Tuning an antibody Fv against a cell division inhibitor protein

A lone phenylalanine, the only one in the target's sequence, sits on a strand in a site built from strands, loops and a little helix. The target is a cell division inhibitor protein from Enterobacteriaceae, possibly just one domain of it, and the binder is an antibody Fv. Plausible as they may look, all the structures and binding effects here are computed, not measured.

Target sequence: MLTSQHYGTQQVIRSCVRPGMLVRHDGQTWTASANTRGKLVITSMRGSKLIRDCFVDILLDARGNALGNYEKDIKWMPTP

Starting design: VH: QVQLTESGPGLVAPSQSLSITCTVSGFSLTDYDVHWVRQPPGKGLEWLVVIGEDGAARYNSALKSRLSISKDNSKSQVFLKMNSLQTDDTAMYYCARFDSDYYWGQGTTLTVSS VL: DIELTQSPATLSVTPGDSVSLSCRASQSASLSLHWYQQKSHESPRLLIKYRSHLESGIPSRFSGSGSGTDFTLSINSVETEDFGMYFCQQNYFLPFTFGGGTKLEIK

Computed backbone of the complex, before any changes:
């Protein structure tokens, strides 16, 4: 049951959001799909959106890490 | 070419206010965030504040009662103000742009001394 | 706040030695840990971003490893231009925080 929980949000600077992280925006959960030089794109089933806000809320897991399926080794970044 | 240049008063008496300007070139303040970081002599770096391209700001909580930040996009200038200065505010003050590329200014020295 | 603790405070070596500098975080910084070199009276110089990404123009003798709370900067075969201060920095959570530094000096 608790495996679907998130453990709150953390505000971060937009340029620090990595593709695959989960983002809370406009009351909804989005997936970060790209972040080229701070140009953050978030996606959901409803489409994609370019985020211009300097500060962005990410979802956390129980250990305080960012929630989502993001690349853990920056040297090895698969292209979607 | 991207540049950030700090300018400030150099020497200020205790209890006075600091006002430092960061002048940027090679990019627009409507497109990038600007940070302020300080470094006391012989010590480590302390992050102070960021102002976003949209004008929103976030402050180091330990200093937020004394700090304010603003900018003038048309003049390419970011302004940092710190009130109620004390001798331990003596430091090098840097403005910086932290995104996929990292740019630091050369810094400006503030000495708080009577 | 995520506190970063660097060790050792000073590391005295002879050119040609290989060294490792430690940075420990009080809570997870994930992969969002960066390393800077700073020489006397200069601005910090970024060496490595996001744990292990070597910045352009930085010699390959520098490398980074770790994750979460434990991070290491390694320098293989230290050269004379490598002496100076080294800082870690996290940008995972606000406020951004820096380690206290490790001084790399000639023995």

Numbering runs sequentially along each chain. Binder residues carry a VH or VL label, and the others belong to the target. A script picks the edits and applies them to the running best, which is initially the starting design. The model cannot place that design on the target with confidence.

Trial 1. VL F93M swaps an aromatic ring in CDR-L3 for a flexible, sulfur-containing side chain. With no reliable pose, VL F93 has no contacts to describe. From what the model says, the edit likely has no effect on binding. The pose stays uncertain, so we learn little about the position, and the starting design remains the running best.

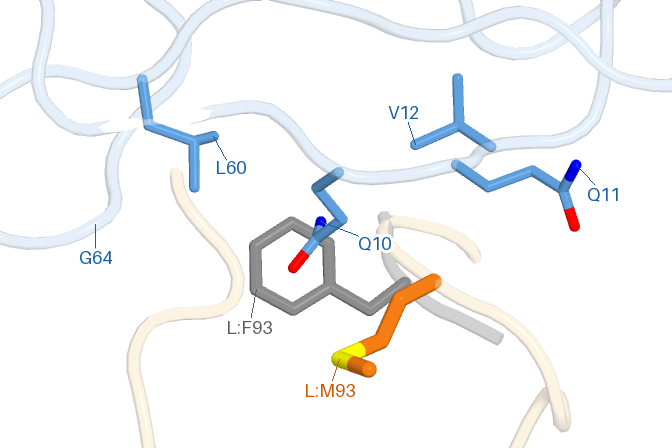
VL F93M near target Q10, V12 and L60, with the old side chain in gray, the new one in orange and the target's residues in blue. Each close-up shows one of several predicted models, with close polar atoms joined by dashes; the text goes by what most predictions agree on, which may be fewer bonds.

Trial 2. Three edits arrive together: VH E53W and VH A56G in CDR-H2, and VL L31F in CDR-L1. They add two large rings and remove a methyl group, at positions whose contacts are still unknown. Introducing the trio is predicted to lower binding to the target. There is again no trustworthy pose to explain why, and no single edit can take the blame. All three are dropped.

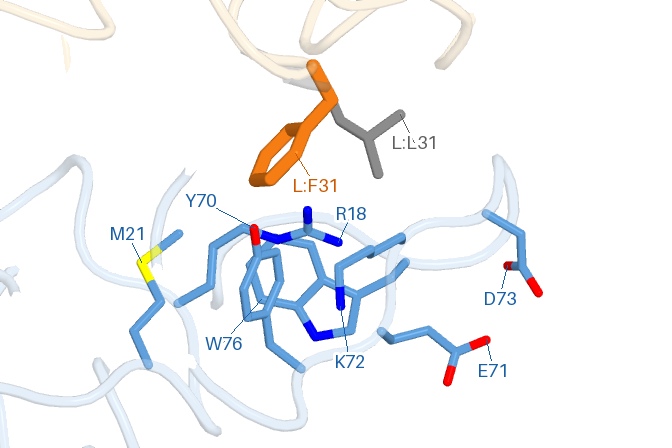
VL L31F, with target R18, Y70, K72 and W76 among the residues drawn.

Trial 3. VL Y50F removes the hydroxyl from a CDR-L2 tyrosine whose partners are not yet defined. Quick pass on this edit: it seems binding-neutral in the prediction. VL F50 is modelled against target I74, a reasonable hydrophobic pairing, but one that brings no clear advantage. The tyrosine stays.

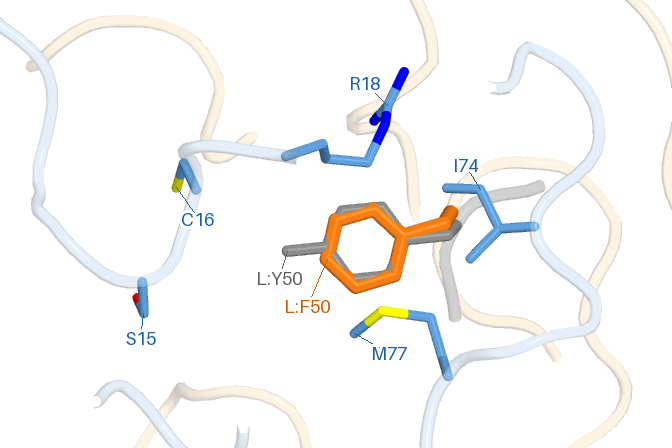
VL Y50F near target S15, R18 and I74.

Trial 4. VH D99Q replaces an acid in CDR-H3 with a longer, neutral amide. The aspartate has no dependable contacts in the starting design. By the model's account, binding is likely unchanged. VH Q99 rests against target S15 in the helix, apparently without adding much, and the edit is not kept.

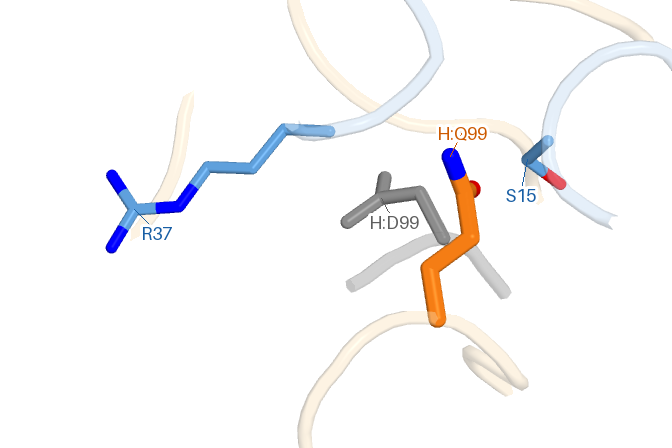
VH D99Q near target S15 and R37.

Trial 5. VH E53Q turns a CDR-H2 carboxylate into an amide of nearly the same shape. The glutamate's contacts are likewise unknown. Introducing it is predicted to raise binding by a large margin. The Fv now has a confident pose, in which VH Q53 lies against target R14 and R52 and hydrogen bonds to R52 and the backbone of G38.

An amide can donate hydrogen bonds as well as accept them, which may suit a spot offering both backbone and arginine. Removing a charge may also ease repulsion among the nearby acids, VH D31, D33 and D54. This design becomes the running best.

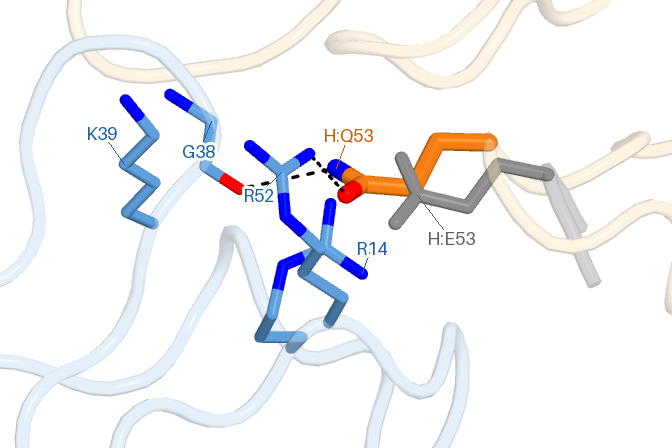
VH E53Q near target R14, G38 and R52.

Trial 6. VL F93T puts a small, polar side chain in place of a ring that now lies against target Q10, V12 and L60. Quick pass on the threonine: it seems neutral for predicted binding. VL T93 keeps only Q10. Elsewhere, VL S30 gains a hydrogen bond to the backbone of target A66 and VL L31 meets Y70, while the VH T30 backbone loses its bond to R52. The ring looks dispensable, but the running best is unchanged.

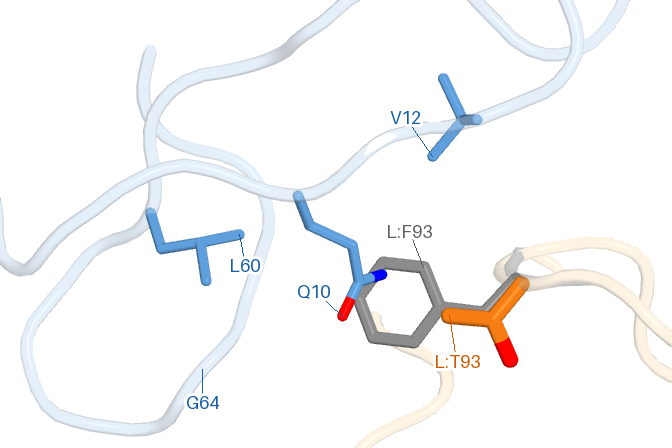
VL F93T near target Q10, V12 and L60.

Trial 7. VH D33W installs a bulky indole in CDR-H1, where the aspartate forms a salt bridge with target R14. From what the model says, this likely diminishes binding severely. The confident pose disappears. Tryptophan cannot pair with arginine's charge as aspartate does, and it needs far more room, so lost charge, crowding or both could be responsible. VH D33 stays.

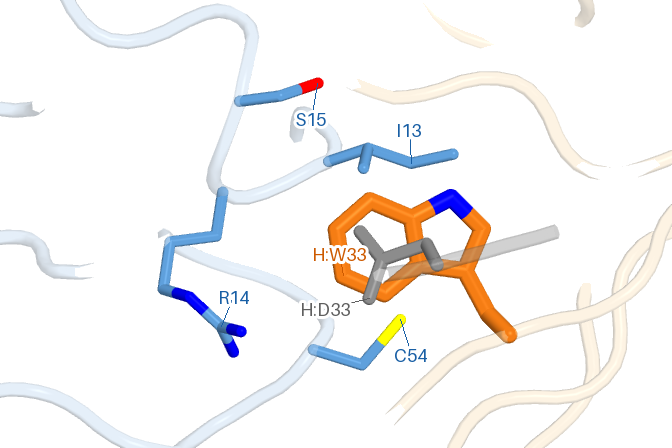
VH D33W near target I13, R14 and S15.

Trial 8. VL F96I trades a ring for a branched hydrophobe in CDR-L3, where the phenylalanine touches target I13 and C16. Introducing it is expected to leave binding intact. VL I96 holds on to I13 but not C16. Other contacts shuffle: VL Y92 reaches target I58, for example, while VL R51 loses a salt bridge with D73. A smaller hydrophobe seems adequate here, though no better, and the edit is set aside.

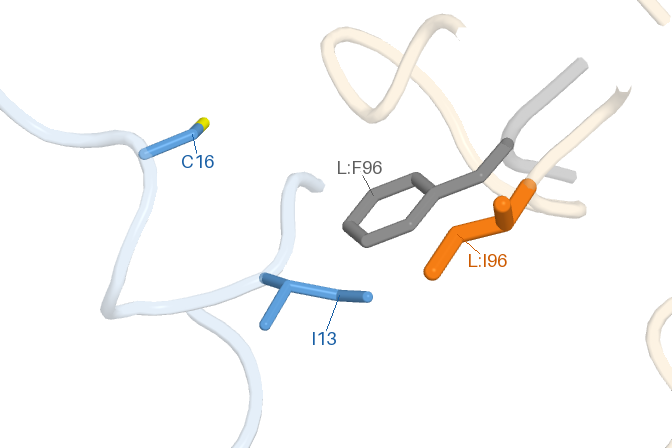
VL F96I near target I13 and C16.

Trial 9. VL N91D converts a CDR-L3 amide that sits against target C16 into an acid. Quick pass on the aspartate: it seems to hurt predicted binding. VL D91 only grazes C16, VL R51 loses its hydrogen bond to the backbone of target K72, and VL F93 comes away from L60. A charge beside a largely nonpolar cysteine may give up water and get little in return. The asparagine is retained.

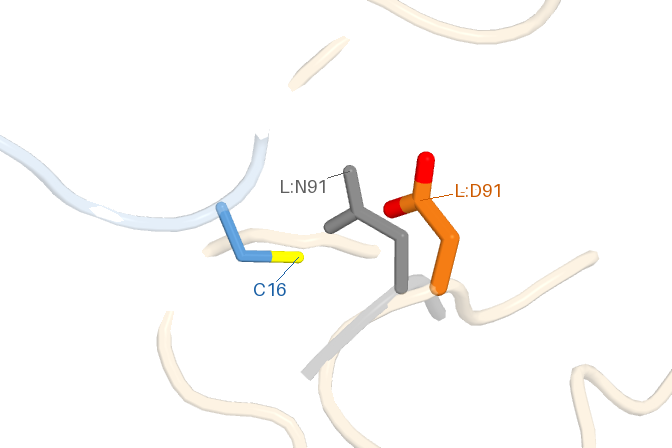
VL N91D beside target C16.

Trial 10. VL Y92F removes a hydroxyl in CDR-L3. The tyrosine hydrogen bonds to the backbone of target G64 and A66 and lies against N65 and A66. According to the model, the edit likely enhances binding. VL F92 gives up those hydrogen bonds, keeps its packing and adds target I58. Across the interface, VH D33 picks up target I13 and S15, and VH Q53 switches its hydrogen bond from R52 to R14, while VH V50 loses F55.

The plain ring may settle better against the isoleucine, and the lost bonds may have been worth little more than bonds to water. This is the new running best.

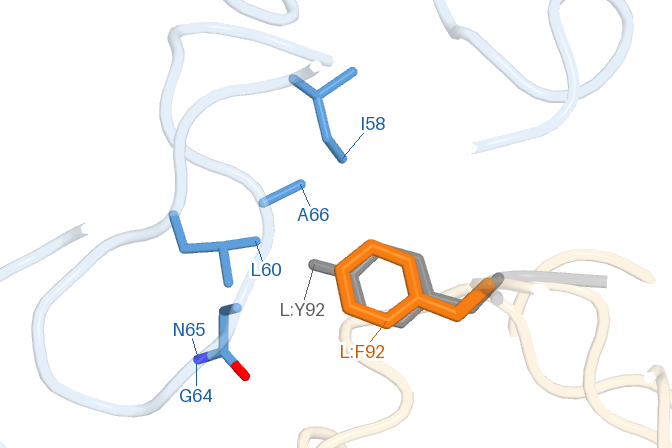
VL Y92F near target I58, G64, N65 and A66.

Trial 11. This trial combines VH R58Y, VL S28E and VL F93Q. Beforehand, VH R58 in CDR-H2 hydrogen bonds to target Q11 and lies against F55, the lone phenylalanine. VL S28 in CDR-L1 hydrogen bonds to N65, and VL F93 touches Q10. Introducing all three is predicted to raise binding to the target.

VH Y58 stays on F55 but drops Q11. VL E28 keeps the bond to N65 and adds a salt bridge with R63, while VL Q93 hardly reaches Q10. VH V50 regains F55, VH Y32 meets G38, and the heavy-chain shifts at VH D33 and Q53 from the previous trial reverse. The new charge pair and the aromatic pairing are both plausible contributors, but neither is tested alone. All three edits are carried forward.

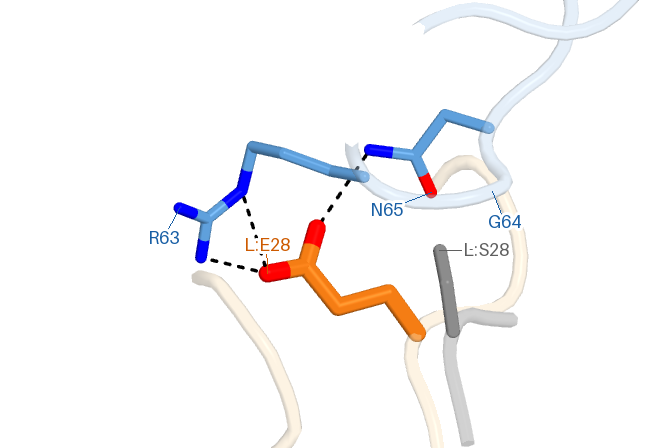
VL S28E near target R63, G64 and N65.

Trial 12. VL P95G exchanges the most constrained residue for the most flexible, at a CDR-L3 position with no lasting contact with the target. Quick pass on the glycine: it seems to help predicted binding. VL G95 makes no steady contact either, so the effect looks indirect. VH D99 gains a hydrogen bond to the backbone of target R37, VL S30 meets Y70 and VL N91 meets C16, while CDR-L2 loses contacts with D73 and I74. A freer loop may let the Fv seat itself differently, though the contacts do not establish that. The edit joins the running best.

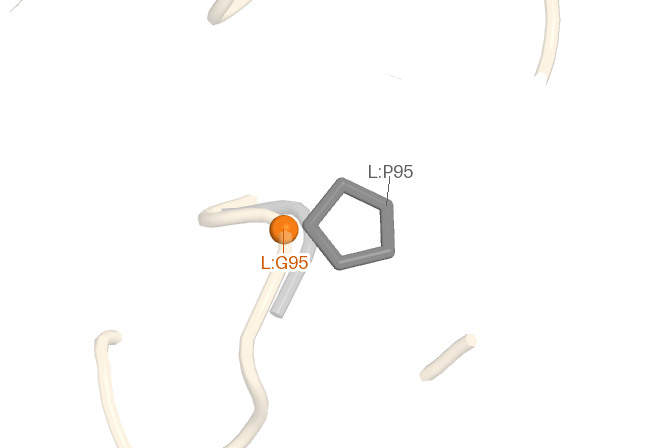
VL P95G, with no target residue close enough to be drawn.

Trial 13. VH V50I adds a carbon to a CDR-H2 side chain nestled against target I13, C54 and F55. From what the model says, it likely has no effect on binding. VH I50 touches the same residues, and VL S30 loses its packing against Y70. This hydrophobic patch appears to accept the extra bulk without rewarding it, so the valine stays.

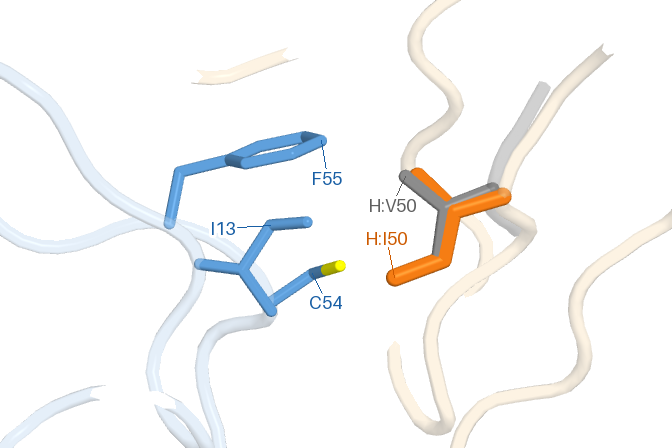
VH V50I near target I13, C54 and F55.

Trial 14. VL S30Y replaces a small CDR-L1 residue with a large aromatic one. The serine lies against target N65 and Y70. It hydrogen bonds to Y70 and the backbone of A66, and its own backbone bonds to N65. Introducing tyrosine is predicted to lower binding sharply. The model can no longer place the Fv with confidence. Both side chains carry a hydroxyl, but tyrosine holds it much farther out, on a ring that probably does not fit this close to the target loop. The edit is discarded.

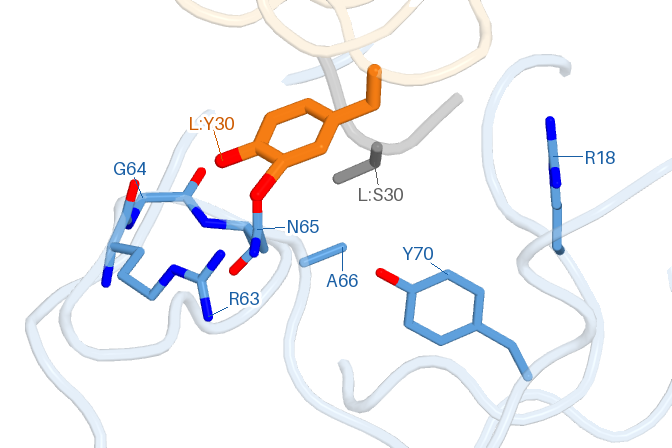
VL S30Y near target N65, A66 and Y70.

Trial 15. VH Q53E restores the original glutamate in CDR-H2. The glutamine lies against target R52 and hydrogen bonds to it and to the backbone of G38. Quick pass on the reversal: it seems to hurt predicted binding badly. VH E53 forms a salt bridge with target R14 but loses the glutamine's contacts. VH Y32 also leaves G38, VH V50 leaves C54, and VH D99 loses its bond to the R37 backbone.

This agrees with trial 5. The amide's hydrogen bonding, or its lack of charge among acidic neighbours, appears to be worth more than a salt bridge. VH Q53 stays.

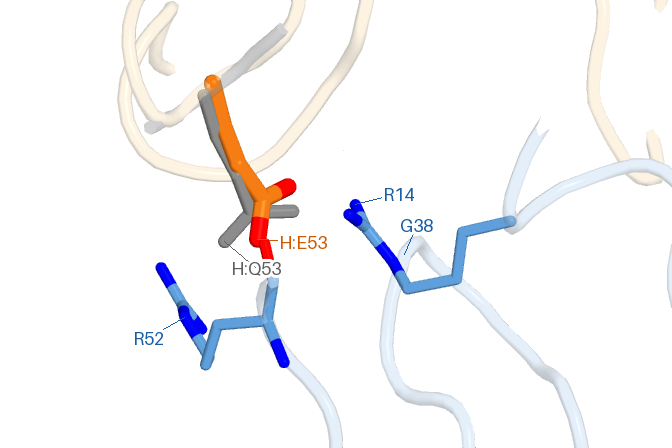
VH Q53E near target R14, G38 and R52.

The best design overall comes from trial 12. It carries VH E53Q and R58Y together with VL S28E, Y92F, F93Q and P95G. It has a confident modelled interface and is predicted to bind far better than the start.

Final design: VH: QVQLTESGPGLVAPSQSLSITCTVSGFSLTDYDVHWVRQPPGKGLEWLVVIGQDGAAYYNSALKSRLSISKDNSKSQVFLKMNSLQTDDTAMYYCARFDSDYYWGQGTTLTVSS VL: DIELTQSPATLSVTPGDSVSLSCRASQEASLSLHWYQQKSHESPRLLIKYRSHLESGIPSRFSGSGSGTDFTLSINSVETEDFGMYFCQQNFQLGFTFGGGTKLEIK

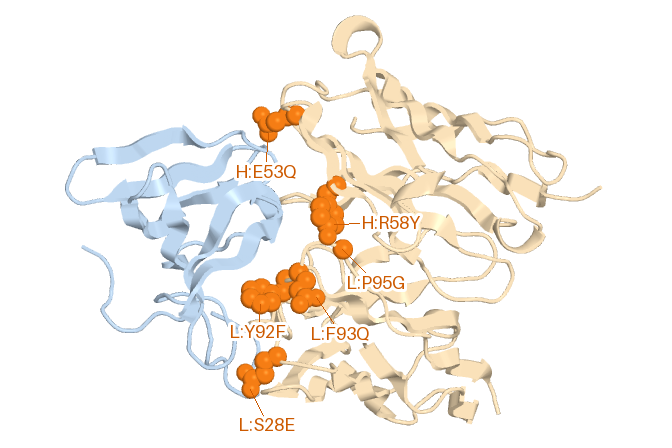
The whole final complex, with the target in pale blue, the binder in pale orange and the side chains that differ from the start as orange spheres.

So what does this target want? Around its R14, G38 and R52, the predictions favor a neutral amide at VH 53 and a small acid at VH 33 to pair with R14. VH D31 also pairs with R52, and VH D99 bonds to the backbone of R37 and G38. The hydrophobic stretch of target I13, C16, C54 and F55 is covered by VH V50, A56 and Y58 and by VL L94 and F96. Isoleucine serves about equally well at VH 50 or VL 96.

Near target I58 and the loop from R63 to Y70, the predictions favor phenylalanine over tyrosine at VL 92 and a small polar residue at VL 30. Glutamate at VL 28 complements R63, although it was only tried alongside other edits. Glycine is preferred to proline at VL 95, and VL 93 is forgiving.

The predictions argue against large rings at VH 33 and VL 30, and against acids at VH 53 and VL 91. Even on a site this rich in arginine, an added negative charge is not automatically an improvement.